The target, thymidylate kinase from Vibrio (possibly just one domain of it): MTINELRVLYRSERLVEAIVEQADLDGQWVVEFRDNHGGMLALTDLQGEQRYYSDLDSASKSAMAVGFSQVRIESL

The starting binder, a nanobody (VHH) of 116 residues: QLQLVESGGGLVQAGGSLRLSCTASGSTLWMGWFRQGPGKEREFVAVIFSISGSTYYVDSVKGRFTISRDNAKNTLYLQMNSLKSEDTAVYYCAAESLGDWLDMYWGKGTRVTVSS

Folding the sequences together gives this model.
Amino acid sequence: MTINELRVLYRSERLVEAIVEQADLDGQWVVEFRDNHGGMLALTDLQGEQRYYSDLDSASKSAMAVGFSQVRIESL
Amino acid sequence: QLQLVESGGGLVQAGGSLRLSCTASGSTLWMGWFRQGPGKEREFVAVIFSISGSTYYVDSVKGRFTISRDNAKNTLYLQMNSLKSEDTAVYYCAAESLGDWLDMYWGKGTRVTVSS
Repeated sequence: MTINELRVLYRSERLVEAIVEQADLDGQWVVEFRDNHGGMLALTDLQGEQRYYSDLDSASKSAMAVGFSQVRIESL
Repeated sequence: QLQLVESGGGLVQAGGSLRLSCTASGSTLWMGWFRQGPGKEREFVAVIFSISGSTYYVDSVKGRFTISRDNAKNTLYLQMNSLKSEDTAVYYCAAESLGDWLDMYWGKGTRVTVSS
């Protein structure tokens, strides 16, 4: 889901946690969101491909753009 | 101003089906359904995103409810199957217009009563 779509779910109180997760040891990160039923939703581009970030700060800023003031960091 | 008009509510027996409609007066970024049961807060049911066509459902309705849209009629649908007494609520159509990122627009609601 894109940031704009995830923002709708955030405002509808469907998202409970933002997670910035290390995707590999080469320093790439992904952003995911936990819904209030335990499901996980990936942050994607307009084509539906999961978006990768070269640093933690950029990934965290994208997670916060959805509406969260805090993010959970998961390292490998 | 975006206007939303719901229809299709009624009384139905448990296990039955009902189809809700909502006609929008303009273009939307997304359209969705919310509901408010007796003595409960308004809760999210389902959403369809206008550009991607992606859908999202609350777990309690997955596999029973289907959200869809007719772009030519600018009309949102909710097909409700295998209805349960806990689905009894006022169902509200909601949307965000293309030109307004901060405001949600609401219909007046349509009542659904599921009897045993």

The site on the target included a helical stretch carrying polar Asn4 and Ser12, acidic Glu5, hydrophobic Val8 and Leu9, and basic Arg7 and Arg11. Strands contributed Asp35 and Leu41, and loops added Met1, Arg14, His37 and Leu46. Residues are numbered sequentially along each chain, not by an antibody scheme.

Each candidate was made from the best design so far, called the template. All structures and outcomes were computational predictions, and none was confirmed by experiment.

## Candidate 1

The pair p.Phe49Arg + p.Leu102Asp gave a poorer predicted binder than the starting nanobody. It replaced hydrophobic side chains with charged ones in the second and third binding loops, CDR2 and CDR3. Neither design could be placed reliably on the target, so contacts could not explain the difference.

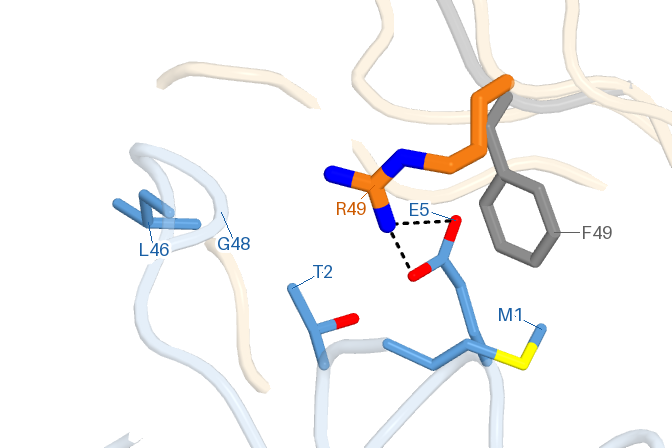
Close-up of p.Phe49Arg with the old binder laid onto the new pose, showing the old side chain in gray, the new in orange, and target residues including Met1, Glu5 and Leu46 in blue. Each close-up shows one of several predicted models, with close polar atoms joined by dashes; the text counts only contacts that most of the models share.

## Candidate 2

The substitution p.Phe49Leu was predicted to weaken binding. Leucine kept this CDR2 position hydrophobic but gave up the aromatic ring. With the binding mode uncertain before and after, no particular contact could be blamed.

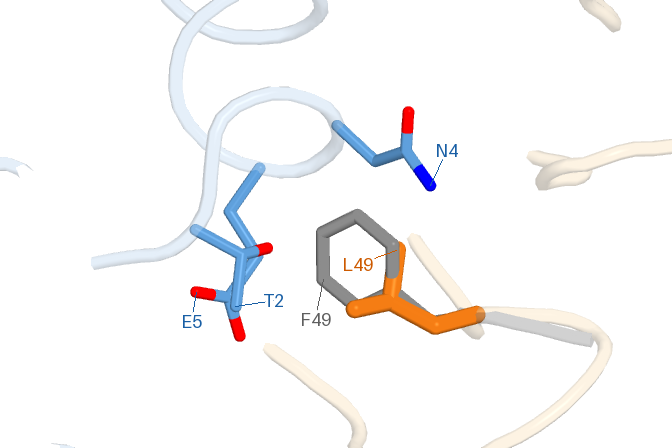
The p.Phe49Leu substitution near target Thr2, Asn4 and Glu5, with the old binder laid onto the new pose.

## Candidate 3

Together, p.Val47Met + p.Glu96Trp were predicted to be deleterious. They lengthened a side chain at the edge of CDR2 and exchanged a CDR3 acid for a large ring. The nanobody still had no settled position, leaving the cause unknown.

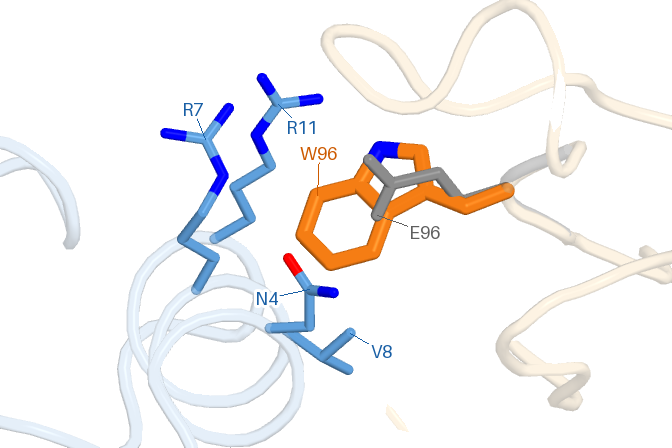
The p.Glu96Trp substitution near target Asn4, Arg7, Val8 and Arg11, with the old binder laid onto the new pose.

## Candidate 4

Near the end of CDR3, p.Met104Arg was predicted to strengthen binding, and this candidate became the template. No contacts could be assigned to the methionine, whereas the arginine hydrogen-bonded to target Ser12. It also sat close to target Arg11, another positive charge, so the hydrogen bond may have outweighed some repulsion.

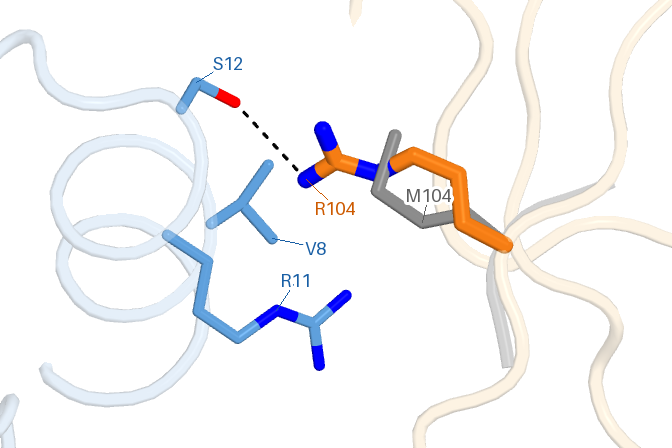
The p.Met104Arg substitution with target Val8, Arg11 and Ser12.

## Candidate 5

Combining p.Phe49Arg + p.Ser52His in CDR2 produced a far poorer predicted binder. In the template, Phe49 rested against target Met1, Glu5 and Val8, while binder Ser52 hydrogen-bonded to that same glutamate. The candidate had no dependable placement. Losing the ring's packing or the small hydroxyl side chain could each have contributed.

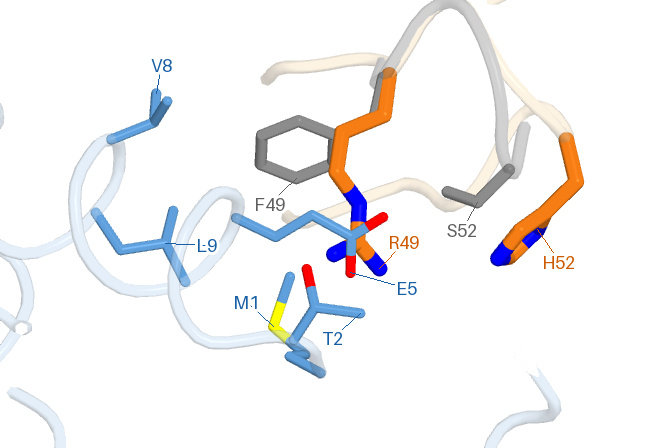
The p.Phe49Arg + p.Ser52His variant laid onto the earlier pose, near target Met1, Glu5 and Val8.

## Candidate 6

In CDR1, p.Leu29Phe was predicted to strengthen binding greatly and was carried forward. The leucine had made no consistent contact, but the phenylalanine lay against target Asn4, Glu5 and Val8. Residues three or four apart share a face of a helix, and the broad ring probably covered a part of that face that leucine could not reach.

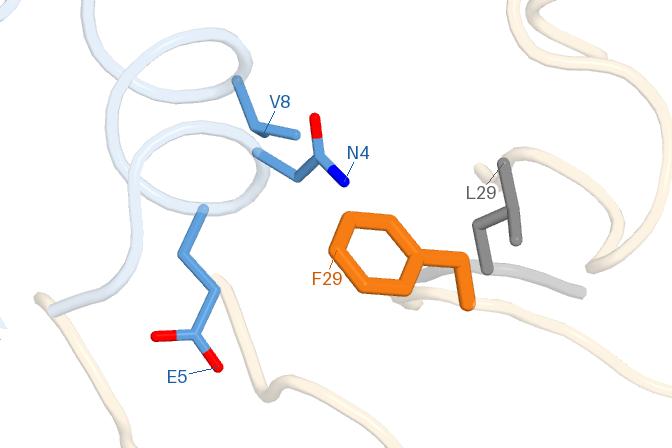
The p.Leu29Phe substitution beside target Asn4, Glu5 and Val8.

## Candidate 7

The pair p.Ser54Leu + p.Tyr56Asn was predicted to be strongly deleterious. At the far end of CDR2, Tyr56 had nestled among target Leu9, Arg14, Asp35 and Leu41, with a hydrogen bond to Asp35. Asparagine kept the Leu9 contact and hydrogen-bonded to Arg14, but lost the rest, and the nanobody shifted.

Binder Leu54 packed against target Met1, which the serine had only grazed. The lost tyrosine contacts probably outweighed that gain, although the paired change could not separate the effects.

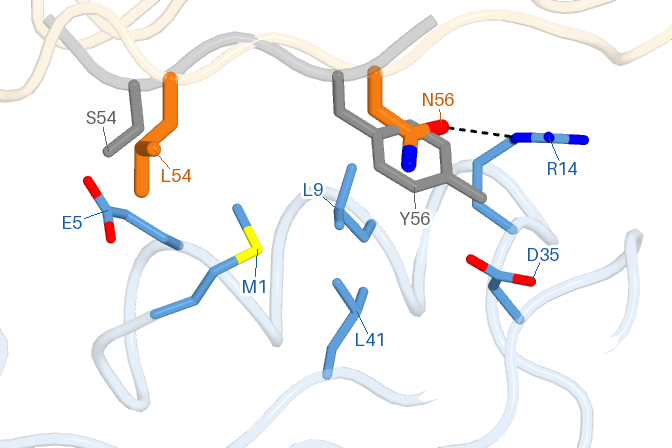
The p.Ser54Leu + p.Tyr56Asn substitutions with target Met1, Leu9, Arg14, Asp35 and Leu41.

## Candidate 8

With p.Tyr56Phe, the nanobody was a much poorer predicted binder. Only a hydroxyl group was removed, yet the complex no longer had a well-defined arrangement. This suggested that the tyrosine's hydrogen bond to target Asp35 was important, and that an aromatic ring alone was not enough in this partly polar patch.

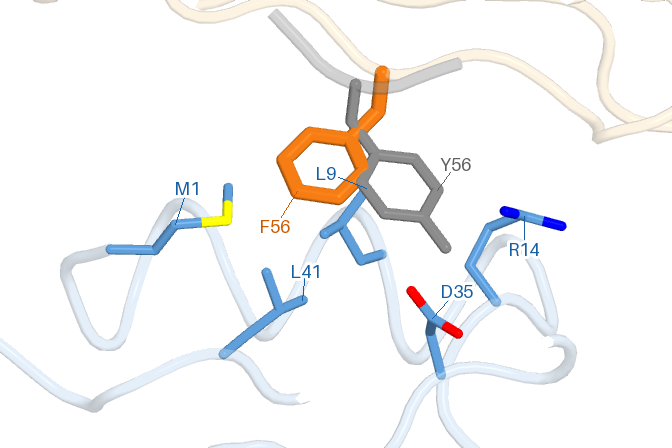
The p.Tyr56Phe substitution among target Leu9, Arg14, Asp35 and Leu41.

## Candidate 9

The combination p.Tyr56Arg + p.Leu102Phe was predicted to weaken binding sharply. It replaced both the well-connected tyrosine and a CDR3 leucine that had only brushed target Arg11, and no reliable binding mode remained. Position 56 had more to lose and was the likelier cause.

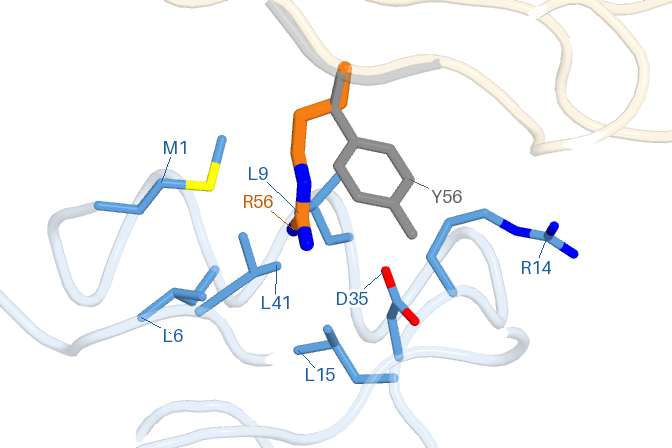
The p.Tyr56Arg substitution near target Leu9, Arg14, Asp35 and Leu41, with the variant laid onto the earlier pose.

## Candidate 10

In CDR3, p.Ser97Thr was predicted to be neutral, and the template stayed as it was. Neither serine nor threonine kept up any contact with the target, so the extra methyl group presumably had nothing to act on.

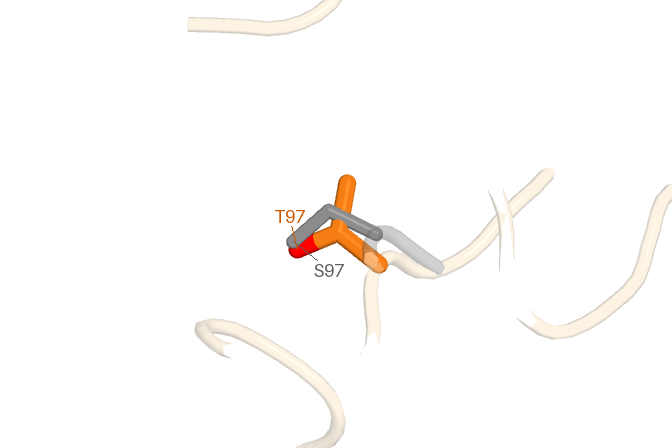
The p.Ser97Thr substitution, with no target residue close enough to be drawn.

## Candidate 11

On its own, p.Tyr56Arg made a far poorer predicted binder, so this substitution was sufficient for a loss like that of candidate 9. The nanobody's placement again became uncertain. Arginine could in principle pair with target Asp35, but it may have been a poor substitute for a ring against target Leu9 and Leu41, and an unwelcome charge beside target Arg14.

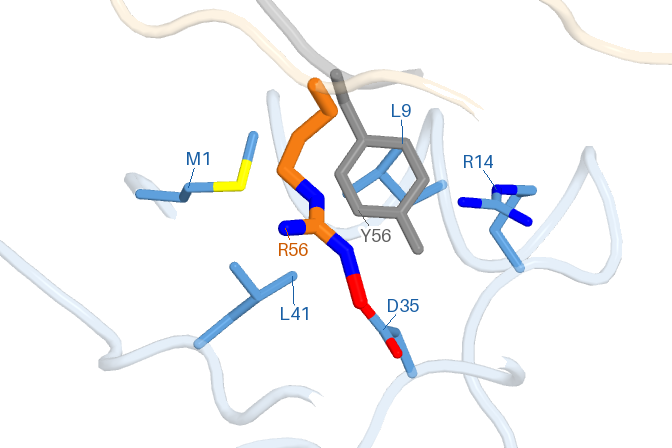
The p.Tyr56Arg substitution with target Met1, Leu9, Arg14, Asp35 and Leu41.

## Candidate 12

The substitution p.Tyr56Lys was predicted to be highly deleterious. Like arginine, lysine offered target Asp35 a positive charge but yielded no trustworthy arrangement. Taken together, the variants at binder position 56 suggested that this patch needed both the ring and the hydroxyl of tyrosine.

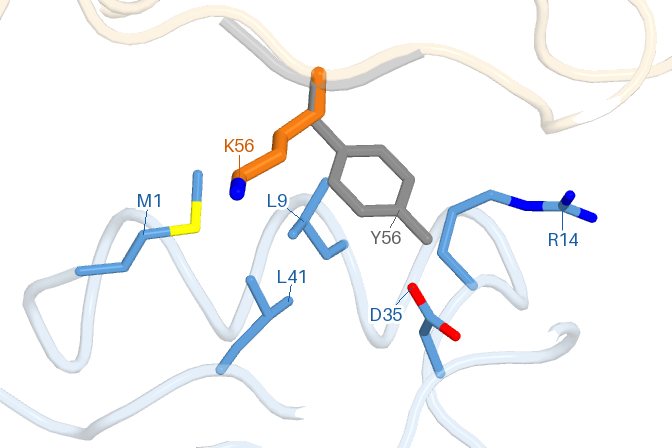
The p.Tyr56Lys variant laid onto the earlier pose, near target Leu9, Arg14, Asp35 and Leu41.

## Candidate 13

With p.Leu102Arg, predicted binding was essentially unchanged, and the substitution was not kept. The leucine's glancing contact with target Arg11 disappeared, and the arginine found no lasting partner. That contact had apparently been worth little.

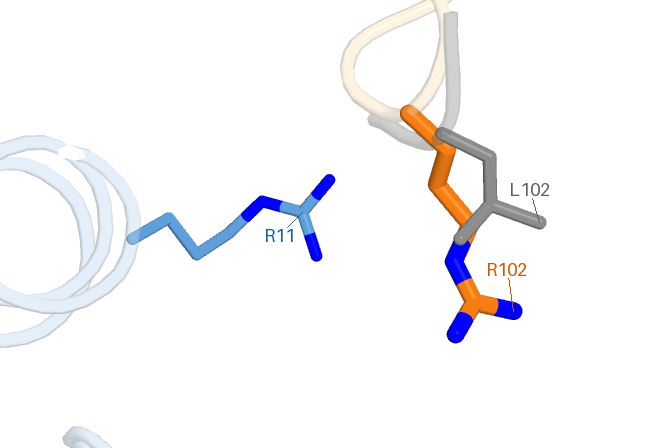
The p.Leu102Arg substitution and target Arg11.

## Candidate 14

The pair p.Ser52Thr + p.Leu102Glu gave a better predicted binder, which became the template. Binder Thr52 preserved the serine's hydrogen bond to target Glu5 and also packed against that residue. Binder Glu102 formed a salt bridge with target Arg7, where leucine had merely skimmed target Arg11.

Both changes made chemical sense: threonine added a methyl group while keeping the hydroxyl, and glutamate complemented the basic side of the helix. Neither was tried alone, so the credit could not be divided.

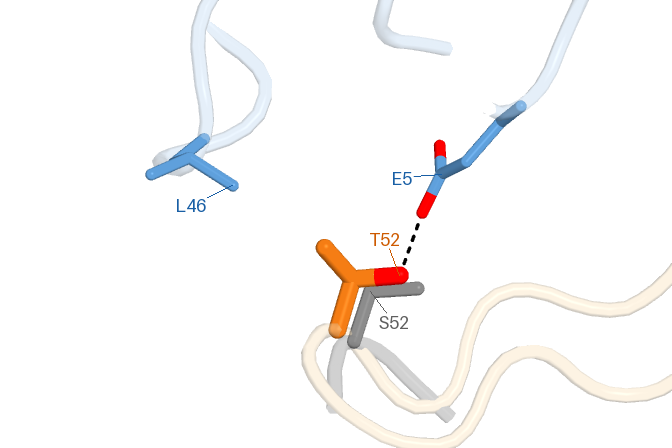
The p.Ser52Thr substitution with target Glu5 and Leu46.

## Candidate 15

Together, p.Ser54Asn + p.Trp101Leu were predicted to be beneficial, and both were carried forward. In this template Ser54 had only a faint contact with target Glu5, whereas the longer asparagine hydrogen-bonded to it and packed against it.

In CDR3, Trp101 had leaned on target Asn4 and made a backbone hydrogen bond to target Arg11, but leucine retained only a light touch on Asn4. The closer engagement of Glu5 may have more than repaid those losses, though neither substitution was isolated.

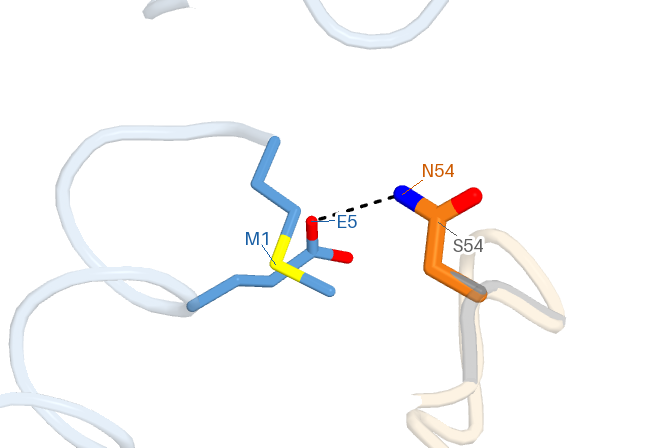
The p.Ser54Asn substitution with target Met1 and Glu5.

## Candidate 16

The charge reversal p.Asp103Lys was predicted to be neutral and was not adopted. Although it came right after binder Glu102, position 103 had no persistent target contact with either side chain. Charge seemed to matter little without a partner in reach.

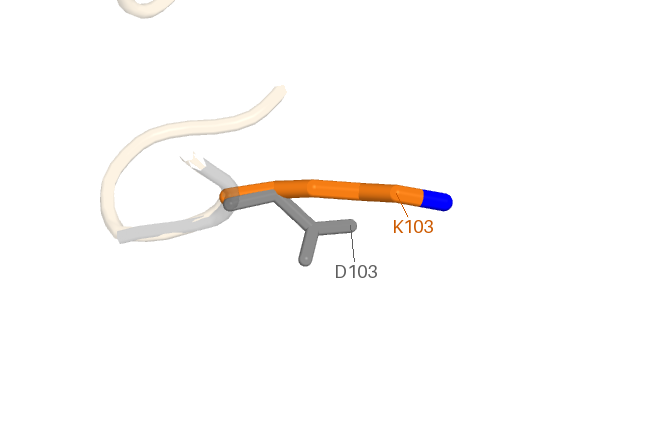
The p.Asp103Lys substitution, with no target residue near enough to appear.

## Candidate 17

In CDR1, p.Phe29Tyr + p.Trp30Leu were predicted to weaken binding severely. Phe29 had sat firmly against target Asn4, Glu5 and Val8, while tyrosine only grazed those residues and target Thr2. Binder Leu30 still contacted target Val8, as the tryptophan had. The added hydroxyl may have unseated the ring, or the smaller neighbour may have given the loop less support.

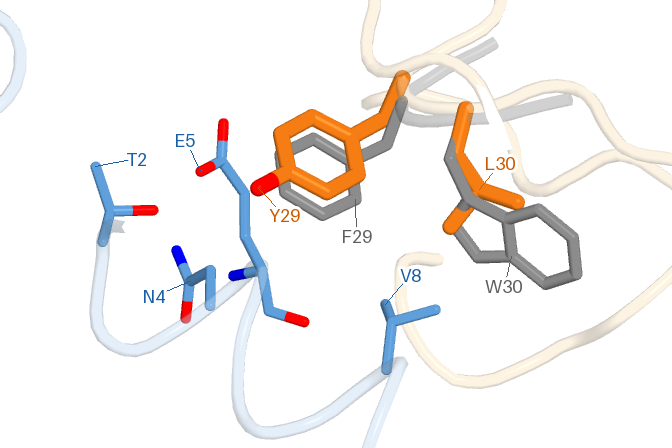
The p.Phe29Tyr + p.Trp30Leu substitutions beside target Thr2, Asn4, Glu5 and Val8.

## Candidate 18

Made alone, p.Phe49Arg produced a much poorer predicted binder. The phenylalanine had covered target Met1, Glu5 and Val8, and with arginine the nanobody could no longer be positioned with confidence. Every candidate that replaced this ring fared worse, even the one with leucine, which suggested that a broad aromatic surface suited the spot better than a smaller hydrophobe or a possible charge pair with Glu5.

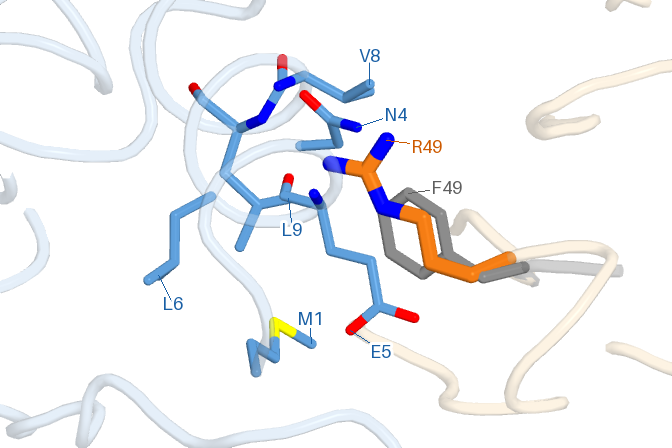
The p.Phe49Arg variant laid onto the earlier pose, near target Met1, Glu5, Val8 and Leu9.

## Candidate 19

In CDR2, p.Ile51Leu left predicted binding about the same, and the template was retained. Isoleucine had made marginal contact with target Leu46, and leucine made none that lasted. The position appeared to lie at the fringe of the interface.

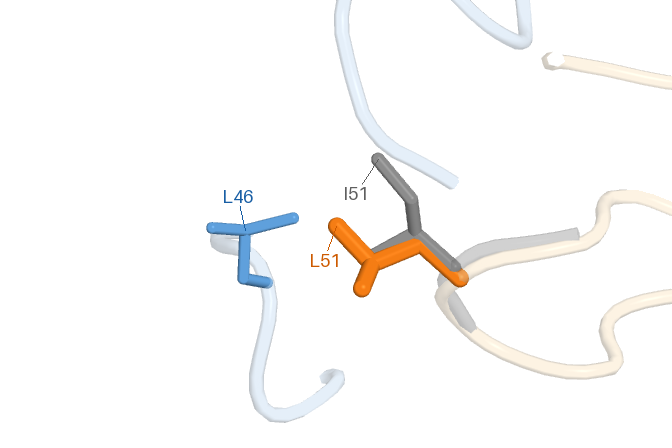
The p.Ile51Leu substitution and target Leu46.

## The final design

The best design overall was candidate 15: QLQLVESGGGLVQAGGSLRLSCTASGSTFWMGWFRQGPGKEREFVAVIFSITGNTYYVDSVKGRFTISRDNAKNTLYLQMNSLKSEDTAVYYCAAESLGDLEDRYWGKGTRVTVSS

It carried p.Leu29Phe + p.Ser52Thr + p.Ser54Asn + p.Trp101Leu + p.Leu102Glu + p.Met104Arg. It was a far better predicted binder than the starting nanobody, and its interface was modelled with confidence.

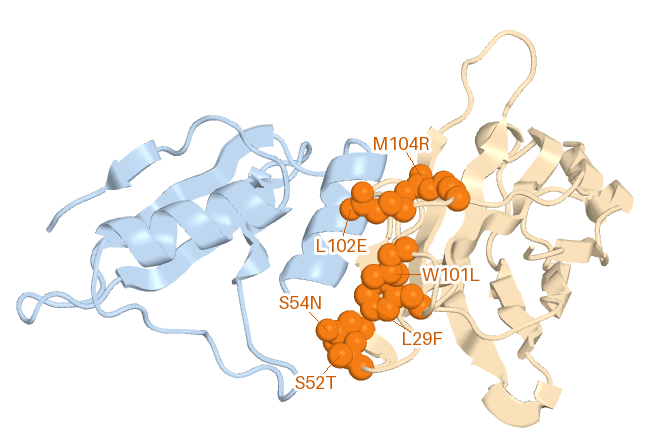
The whole final complex, with the target in pale blue, the binder in pale orange and the side chains that differ from the start as orange spheres.

## What the predictions favored

The predictions favored aromatic side chains against the start of the target helix. Binder Phe29, Trp30 and Phe49 all converged on target Val8, with the phenylalanines also reaching target Glu5. At binder position 56, tyrosine beat every alternative tried, probably because it could both pack against target Leu9 and Leu41 and hydrogen-bond to target Asp35.

Around this core, the favored polar residues matched specific partners. Binder Thr52 and Asn54 hydrogen-bonded to target Glu5, and binder Glu102 paired with target Arg7, although each arrived alongside another substitution. Binder Arg104, which reached target Ser12, was predicted to help on its own. Among the original binder residues, Glu96 formed a salt bridge with target Arg11, Phe44 lay against target Ser12 and Arg14, and Asp59 met target His37, but none was probed individually.

The changes to avoid, according to the predictions, were replacing binder Tyr56, even with phenylalanine, removing the ring at position 49, and making the p.Phe29Tyr + p.Trp30Leu pair. The substitutions tried at binder positions 51, 97 and 103, which had little or no target contact, brought no gain. The modelled target favored rings on its hydrophobic patches, compact hydrogen-bonding side chains at its Glu5, and acids facing its Arg7 and Arg11.